The target is a DUF1311 domain-containing protein from Undibacterium, possibly a single domain of it. The binding site is mostly helical, with a few loop residues, and the binder is an antibody Fv with heavy and light chains.

Target sequence: MTALLTFISGAALAATSNADCSDRKNTIDITNCMMEKLDAKEVKLRKYLAAAQKQEKQTGGNDEELIETQKIWENYMRKHCGYLYSREPGSARYTESAECQLRLYDERIKEIWLAYLTYSDSTPPVLPDPKD

Starting design: VH: DVQLQESGPSLVKPSQTLSLTCSVTGDSLKDDYLSWIRKFPGNRLEYMGFVDDDGGAYYNPSLKSRISITRDTSKNQYYLDLNSVTTEDTATYYCANDDPLYWGQGTLVTVSA VL: DIVLTQSPATLSVTPGNSVSLSCRASQSKFAYYHWYQQKSHESPRLLIKYDPDQSSGIPSRFSGSGSGTDFTLSINSVETEDFGMYFCQQDYFLKVTFGGGTKLEIK

Co-folded model of the target and the binder:
Amino acid sequence: MTALLTFISGAALAATSNADCSDRKNTIDITNCMMEKLDAKEVKLRKYLAAAQKQEKQTGGNDEELIETQKIWENYMRKHCGYLYSREPGSARYTESAECQLRLYDERIKEIWLAYLTYSDSTPPVLPDPKD
Amino acid sequence: DVQLQESGPSLVKPSQTLSLTCSVTGDSLKDDYLSWIRKFPGNRLEYMGFVDDDGGAYYNPSLKSRISITRDTSKNQYYLDLNSVTTEDTATYYCANDDPLYWGQGTLVTVSA
Amino acid sequence: DIVLTQSPATLSVTPGNSVSLSCRASQSKFAYYHWYQQKSHESPRLLIKYDPDQSSGIPSRFSGSGSGTDFTLSINSVETEDFGMYFCQQDYFLKVTFGGGTKLEIK
């Protein structure tokens, strides 16, 4: 029972989301691999953001400000990674944009975790350290 | 600059295979996609799929059992094969490259008994 | 699959006036959007590459905007050469979808 739960849950998702895509044979297969990673990062960001909103409500914070910062961050990612997409000819635009988004997702998830989901003392975090 | 030109039959009978060629001249497509797009009567556009210079291909799921897009790099030619056509496949067919930024002039294919 | 709904289907305008054409996506996936113009008897022409960026050689009166699922092509001070069909296109990592189009015609 215990070993089965370990195999099925977060380890499988983390392995899928962190799989290196550079070993694929062509740009389309690399891009499909990166799409899977982006989908996983989006799910993870939603999870950490929801937990941060809950913490803000429970501690008397302002979760509306958190949501505003998320909207600004989403705009930043769209503009920055969109520029990398638009300046690349051909299929390289997809890999350049996807790498940009993957980096920004990881940085944003980590920032949300540090700011909202940890404590200044030895209390365990609300969610695990996202790492990468 | 890249120039694209579609060629092939203008009339195909139902149940036959529609085969078109896209000839590419000017700048190279080696680092880019070649796509096929069609415009139906009534001005609706449908993206059919592409082939990449590294051998990969993508097909619109609505067509996946009937469509093949291939290339001959030695001739700078790209091919569209659409099997088992019906009158619903009557359209102007375009090949296109880049975003696409470059489009062929289009070729009208009528599927009629 | 993603559906792009363009509205209005037809837009009648007097030259000199400004217009906005709408494109709505059925899903809020983060994707790149393009706008194309097609005049009678011509092939489509790229106007806006992804959200806001104009393609090279496109008049400054064309602009794109939008976010989430709602995107707009704006034409400031329509000229007689602008009449024709306008299509939005979504690019979601190689999966390309076109909208149904908006016909821009003289009033």
């Amino acid at each position: 029972m215990t070993a089965l739960l370990t195999f099925i849950s977060g380890a499988a998702l983390a392995a899928t989301s962190n799989a290196d895509c550079s070993d694929r044979k062509n740009t389309i297969d690399i891009t499909n691999c990166m799409m899977e990673k982006l989908d996983a990062k989006e799910v993870k960001l939603r999870k950490y953001l929801a937990a941060a909103q809950k913490q803000e409500k429970q501690t008397g914070g302002n979760d509306e400000e958190l949501i505003e910062t998320q909207k600004i961050w989403e705009n930043y990612m769209r503009k920055h990674c969109g520029y990398l997409y638009s300046r690349e000819p051909g299929s390289a635009r997809y890999t350049e944009s996807a790498e940009c988004q993957l980096r920004l997702y990881d940085e944003r998830i980590k920032e949300i975790w540090l700011a909202y989901l940890t404590y200044s003392d030895s209390t365990p975090p609300v969610l695990p350290d996202p790492k990468d | 600059d890249v120039q694209l030109q579609e060629s092939g039959p203008s009339l195909v009978k139902p149940s036959q295979t529609l085969s078109l060629t896209c000839s590419v001249t000017g700048d190279s497509l080696k680092d880019d996609y070649l796509s096929w797009i069609r415009k139906f009567p009534g001005n609706r556009l449908e993206y059919m799929g592409f082939v990449d210079d590294d051998g990969g291909a993508y097909y619109n799921p609505s067509l996946k059992s009937r469509i093949s897009i291939t290339r001959d790099t030695s001739k700078n030619q790209y091919y569209l094969d659409l099997n088992s056509v019906t009158t619903e496949d009557t359209a102007t067919y375009y090949c296109a490259n880049d975003d696409p930024l470059y489009w062929g002039q289009g070729t009208l294919v009528t599927v009629s008994a | 699959d993603i559906v792009l709904t363009q509205s209005p289907a037809t837009l009648s305008v007097t030259p000199g006036n400004s217009v906005s054409l709408s494109c709505r996506a059925s899903q809020s996936k983060f994707a790149y959007y393009h706008w194309y113009q097609q005049k009678s008897h011509e092939s489509p022409r790229l106007l806006i590459k992804y959200d806001p960026d104009q393609s090279s050689g496109i008049p400054s009166r064309f602009s794109g905007s939008g976010s989430g699922t709602d995107f707009t092509l704006s034409i400031n001070s329509v000229e007689t050469e602008d009449f024709g069909m306008y299509f939005c296109q979504q690019d979601y990592f190689l999966k390309v979808t076109f909208g149904g189009g908006t016909k821009l015609e003289i009033k």

Numbering is sequential along each chain, and binder residues are marked heavy or light. Nothing here is measured in the laboratory: structures and effects alike are computed predictions.

## Heavy D54E and light Y32L

Heavy D54E with light Y32L is predicted to destabilize the complex. Heavy D54, in CDR-H2, hydrogen bonds to target T27, which the longer glutamate only grazes. In CDR-L1, leucine packs against target Y85 but lacks the hydroxyl that light Y32 offers target S97 and Q101. Either loss could be responsible.

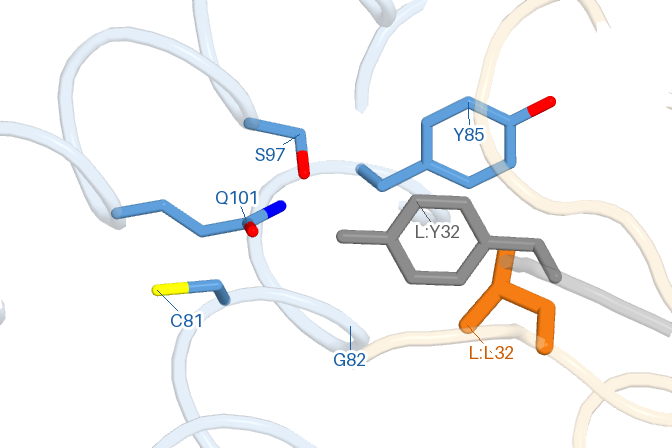
Light Y32L near target G82, Y85, S97 and Q101, with the old side chain gray, the new one orange and target residues blue. The close-ups each come from a single predicted structure, whose polar contacts are dashed; a bond that most other predictions lack is treated as absent in the text.

## Heavy G56D

The predicted effect of heavy G56D is positive, and this variant becomes the running best. Glycine hardly reaches the target, whereas aspartate rests against target N26. Heavy D54 gives up its contacts with target N26 and T27, while the light F30 backbone gains a hydrogen bond to target E42. The benefit may involve a wider adjustment of the interface.

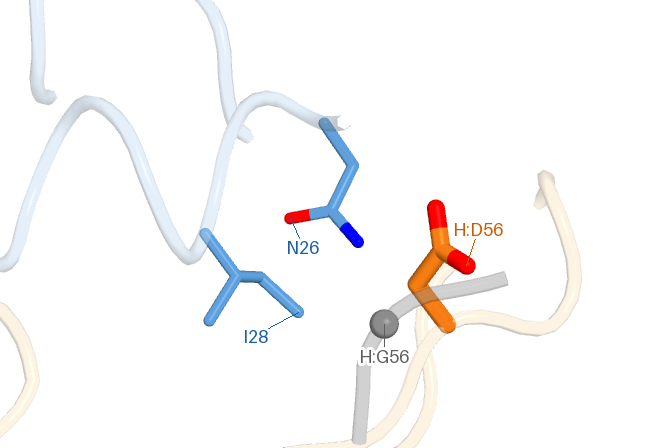
Heavy G56D beside target N26 and I28.

## Light F30S and F93V

With light F30S and F93V, the design is predicted to bind more weakly. Serine loses the packing of light F30 against target M77, R78 and Q101. In CDR-L3, light F93 spans target T31, M35, L38, Y94, S97, A98 and Q101, but valine reaches only M35, Y94 and A98. Reduced burial is a plausible cause, though the mutations cannot be separated.

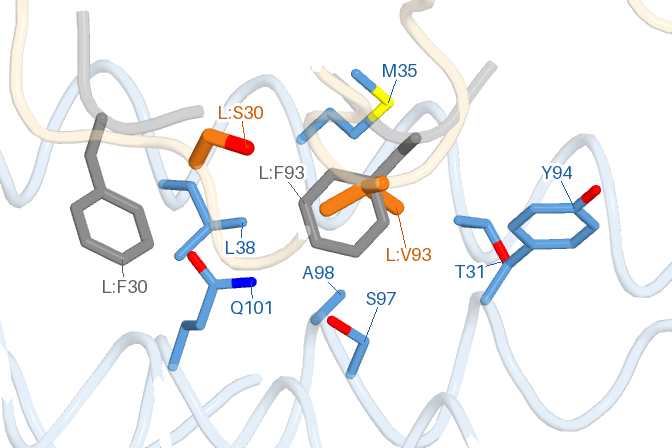
Light F93V and F30S, with target T31, M35, L38, Y94 and A98.

## Heavy D52Q and light Y32V

Heavy D52Q with light Y32V is predicted to be deleterious. Heavy position 52 stays marginal to the interface with either residue. Light Y32, now packing on target R78 and G82 and hydrogen bonding to their backbone, gives way to a valine that packs only on target Y85. The pose also shifts.

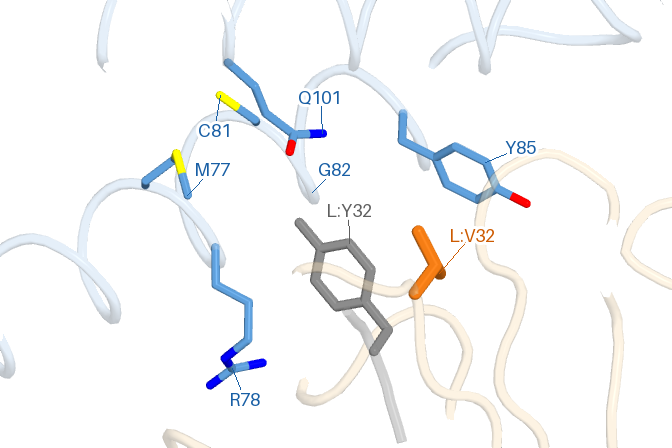
Light Y32V near target R78, G82 and Y85.

## Light Y32V

Alone, light Y32V is predicted to weaken binding. Valine again trades the tyrosine's contacts for target Y85, and neighboring light F30 loses target E42 and M77 while gaining C81 and G82. In this background, the tyrosine appears to help position the loop.

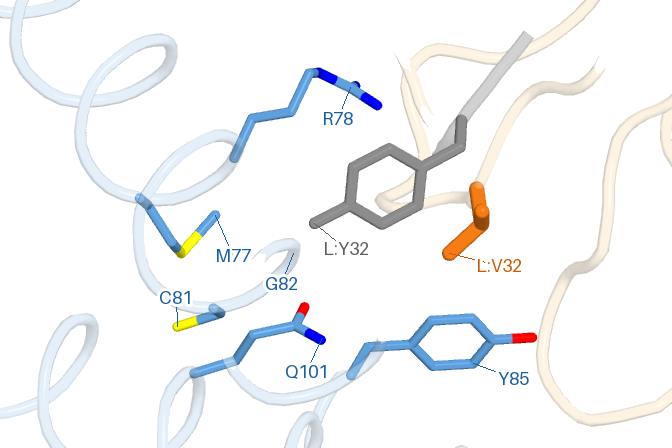
Light Y32V with target M77, R78, C81, G82 and Y85.

## Heavy D56K and light F93V

Heavy D56K with light F93V is predicted to destabilize the complex severely. The pair reverses the charge beside target N26 and removes the ring covering target M35, L38 and Y94. No reliable pose emerges, so contacts cannot apportion the loss.

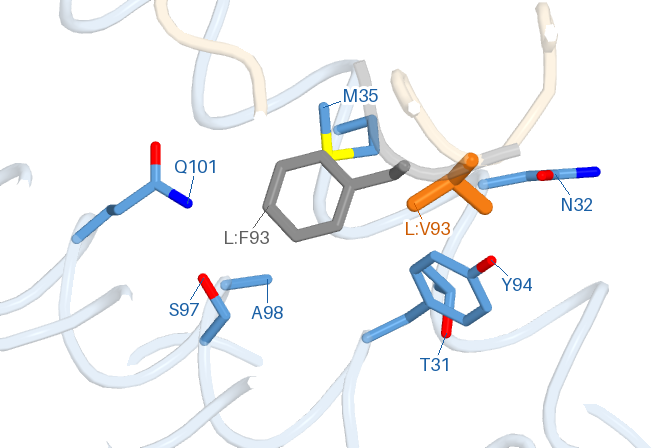
Light F93V with target T31, M35, Y94 and A98.

## Light D53N

Light D53N is predicted to be neutral and is not kept. A salt bridge from CDR-L2 to target K79 becomes a hydrogen bond, suggesting that the charge is dispensable.

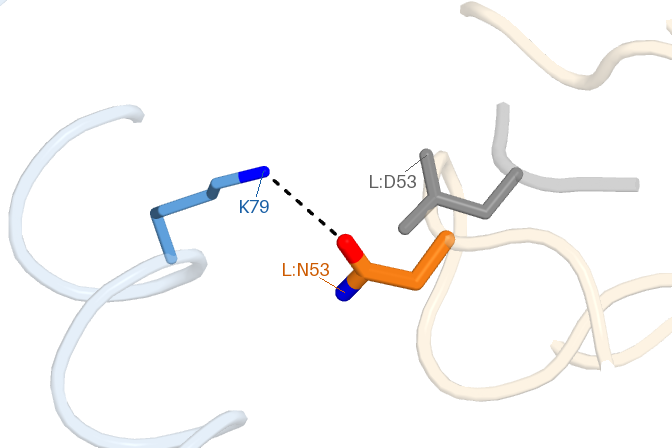
Light D53N beside target K79.

## Heavy D31S

Heavy D31S leaves predicted binding essentially unchanged, so the running best stands. The aspartate's backbone hydrogen bonds to that of target G90, while serine only brushes target G90 and S91. This CDR-H1 contact seems to contribute little.

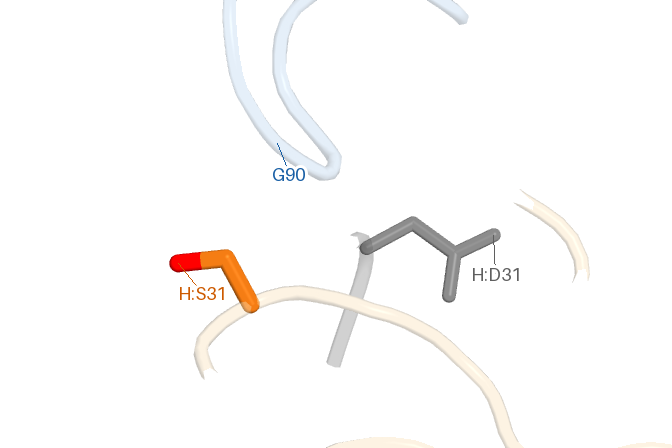
Heavy D31S near target G90, with the old binder laid onto the new pose.

## Heavy Y33N and light D91S

Heavy Y33N with light D91S is predicted to strengthen binding, and both are carried forward. Heavy Y33 packs against target S91 and Y94. The smaller asparagine rests on target G90 and hydrogen bonds to the S91 backbone and to Y94. Heavy D52 also engages target S91, and heavy F50 reaches target Y94, suggesting a closer fit. Light position 91 only skims target Y85 before and after, but neither mutation is tested alone.

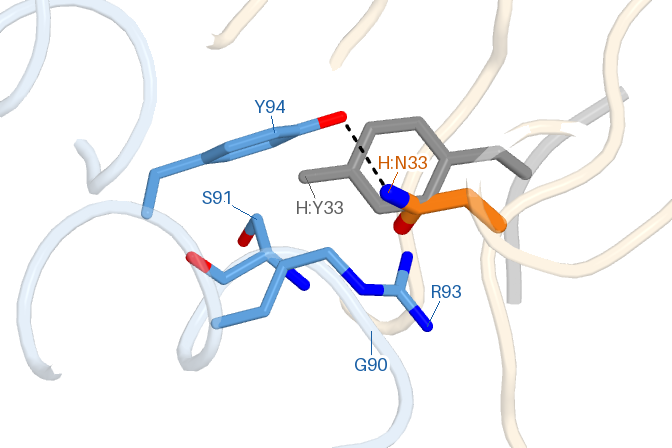
Heavy Y33N among target G90, S91, R93 and Y94.

## Light L94I

Light L94I is predicted to be beneficial and joins the running best. Leucine packs against target I28, T31, M35 and Y94, while isoleucine keeps only Y94 in this model. The contacts do not explain the gain, although branching nearer the backbone might favor a suitable CDR-L3 shape.

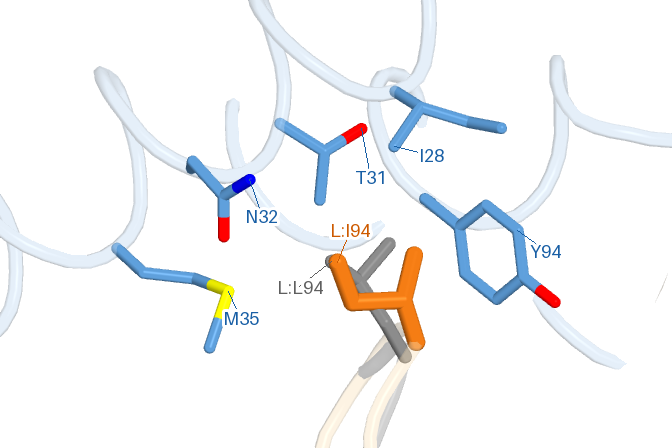
Light L94I with target I28, T31, M35 and Y94.

## Light F30A and Y32V

Together, light F30A and Y32V are predicted to stabilize the complex, giving a new running best. Alanine retains the packing on target M77, R78 and Q101 and adds a backbone hydrogen bond to Q101. Valine keeps target G82 and Y85 but loses the tyrosine's R78 contact and its hydrogen bond to the G82 backbone.

Framework residues light G66 and F71 now engage target R78, and light K29 forms a salt bridge with target E42. Removing both rings may let the chain settle closer. Since light Y32V alone was unfavorable earlier, its effect may depend on light A30 or on the intervening mutations.

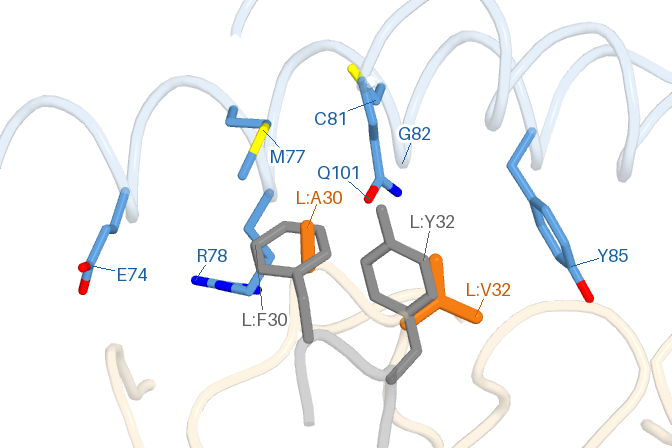
Light F30A and Y32V against target M77, R78, G82, Y85 and Q101.

## Light A30R and P52S

For light A30R with P52S, the predicted effect is negative. Arginine reaches target Y105 but gives up the alanine's R78 packing and backbone hydrogen bond to Q101. Light G66 also loses target R78, and heavy D99 loses its salt bridge with target R93. Light position 52 stays peripheral, near target K79. The long cationic side chain may disturb the fit, though losing proline could also matter.

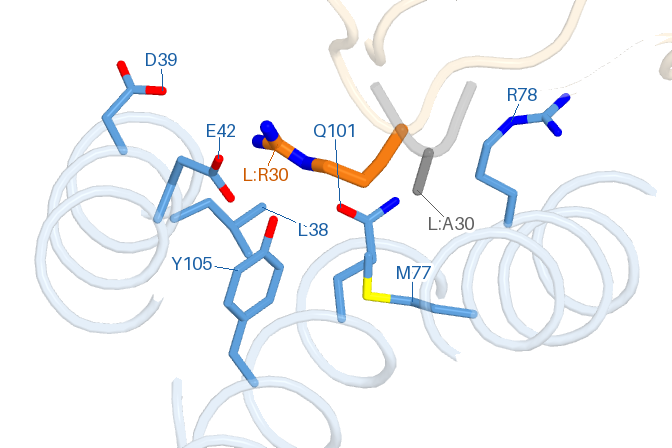
Light A30R with target M77, R78, Q101 and Y105.

## Heavy D56G

Reverting with heavy D56G is predicted to weaken binding. Packing on target N26 disappears, as does the contact of heavy D53 with target G90. Aspartate is thus preferred to glycine in both backgrounds, perhaps because it steadies CDR-H2 as well as touching the target.

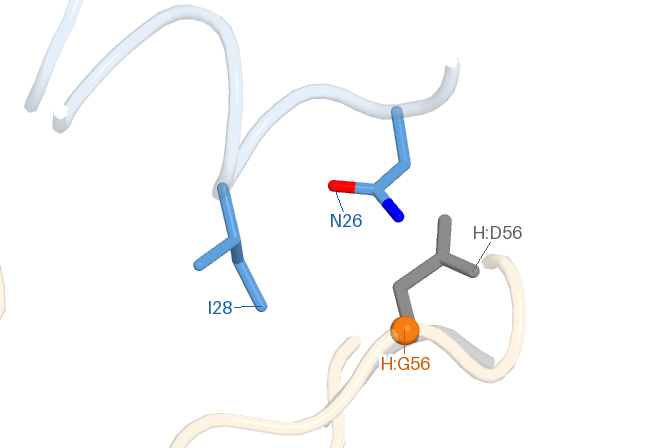
Heavy D56G near target N26 and I28.

## Light A30I

Light A30I has no appreciable predicted effect and is not adopted. Isoleucine preserves the alanine's contacts and adds target E74, so there seems to be room but no reward for the extra bulk.

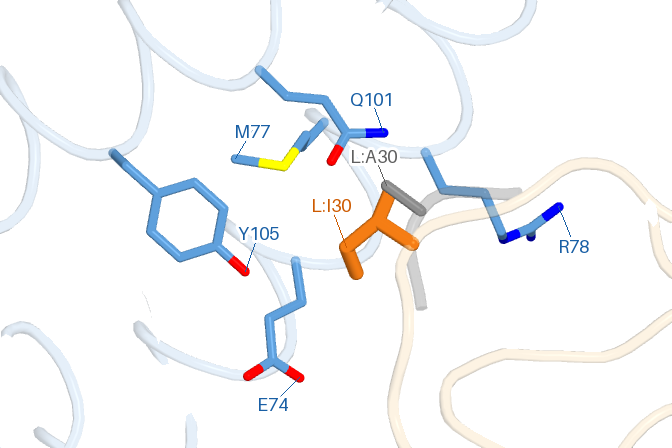
Light A30I with target E74, M77, R78 and Q101.

## Heavy D32N and D99F

The variant with heavy D32N and D99F is predicted to bind more weakly. Heavy position 32 remains at the fringe, near target G90 and R93. In CDR-H3, heavy D99 forms a salt bridge with target R93 and a hydrogen bond to target Y85. Phenylalanine packs on target Y85, S86 and R93 but can make neither polar bond, the likelier cause of the loss.

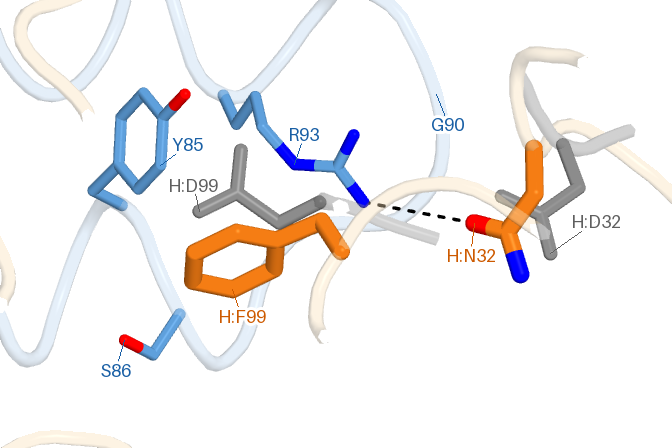
Heavy D99F and D32N, with target Y85, S86, G90 and R93.

## Light S28E

Light S28E is predicted to be neutral and is left out. Serine scarcely meets target E42 and E74, whereas glutamate lies against E74. Added packing and like-charge repulsion may offset each other.

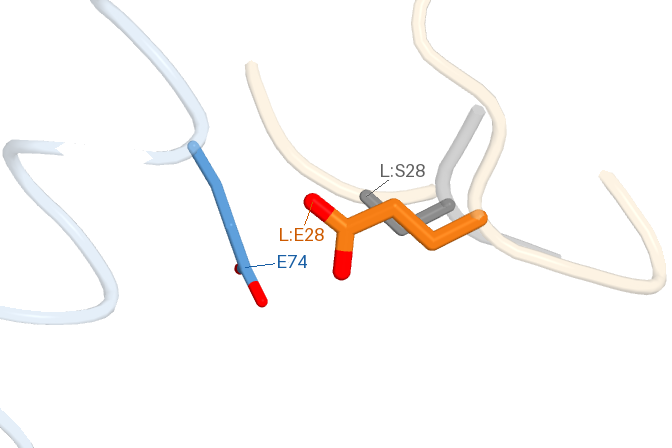
Light S28E beside target E74.

## Light A30G

Predicted binding is about the same with light A30G, so alanine stays. Glycine loses the packing on target M77, R78 and Q101 but keeps the backbone hydrogen bond to Q101. That bond is shared by alanine, isoleucine and glycine, and may matter more than the side chain.

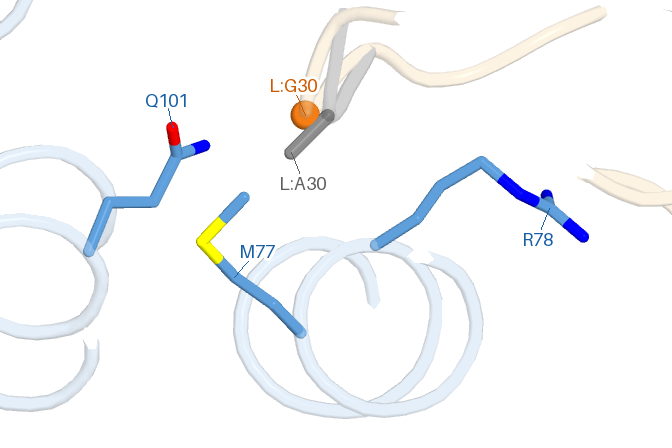
Light A30G near target M77, R78 and Q101.

## What the target wants

The best design carries heavy Y33N and G56D with light F30A, Y32V, D91S and L94I. It is predicted to bind far more tightly than the starting design, with a confidently modelled interface.

Final design: VH: DVQLQESGPSLVKPSQTLSLTCSVTGDSLKDDNLSWIRKFPGNRLEYMGFVDDDGDAYYNPSLKSRISITRDTSKNQYYLDLNSVTTEDTATYYCANDDPLYWGQGTLVTVSA VL: DIVLTQSPATLSVTPGNSVSLSCRASQSKAAVYHWYQQKSHESPRLLIKYDPDQSSGIPSRFSGSGSGTDFTLSINSVETEDFGMYFCQQSYFIKVTFGGGTKLEIK

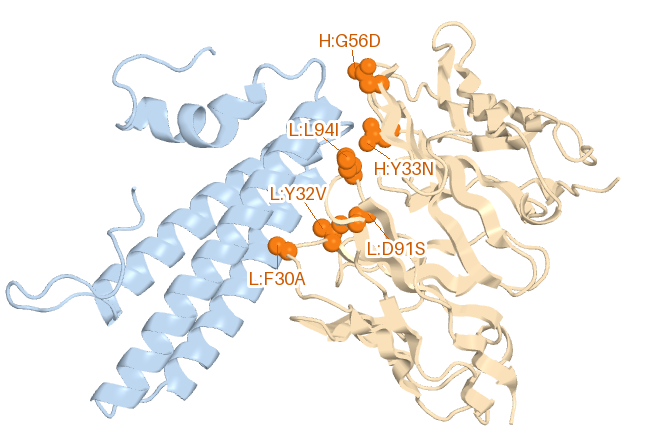
The final complex, with the target pale blue, the binder pale orange and side chains that differ from the start as orange spheres.

The predictions favor a broad hydrophobic contact from light F93 across target M35, L38, Y94 and A98, with isoleucine next to it at light 94. On the heavy chain, they favor acidic D98 and D99 facing target R93, aspartate at 56 against target N26, and compact, polar N33 near target G90 and Y94, tested only together with light S91.

In CDR-L1, they favor A30 and V32 as a pair, with the backbone of light 30 bonding to target Q101 and the framework meeting target R78. Glycine or isoleucine serves about equally at light 30, while light 28, light 53 and heavy 31 tolerate the substitutions tried.

The predictions argue against glycine at heavy 56 and against shrinking light Y32 alone while light F30 remains. Valine at light 93, lysine at heavy 56, phenylalanine at heavy 99 and arginine at light 30 also look best avoided, though each is tested only alongside another mutation.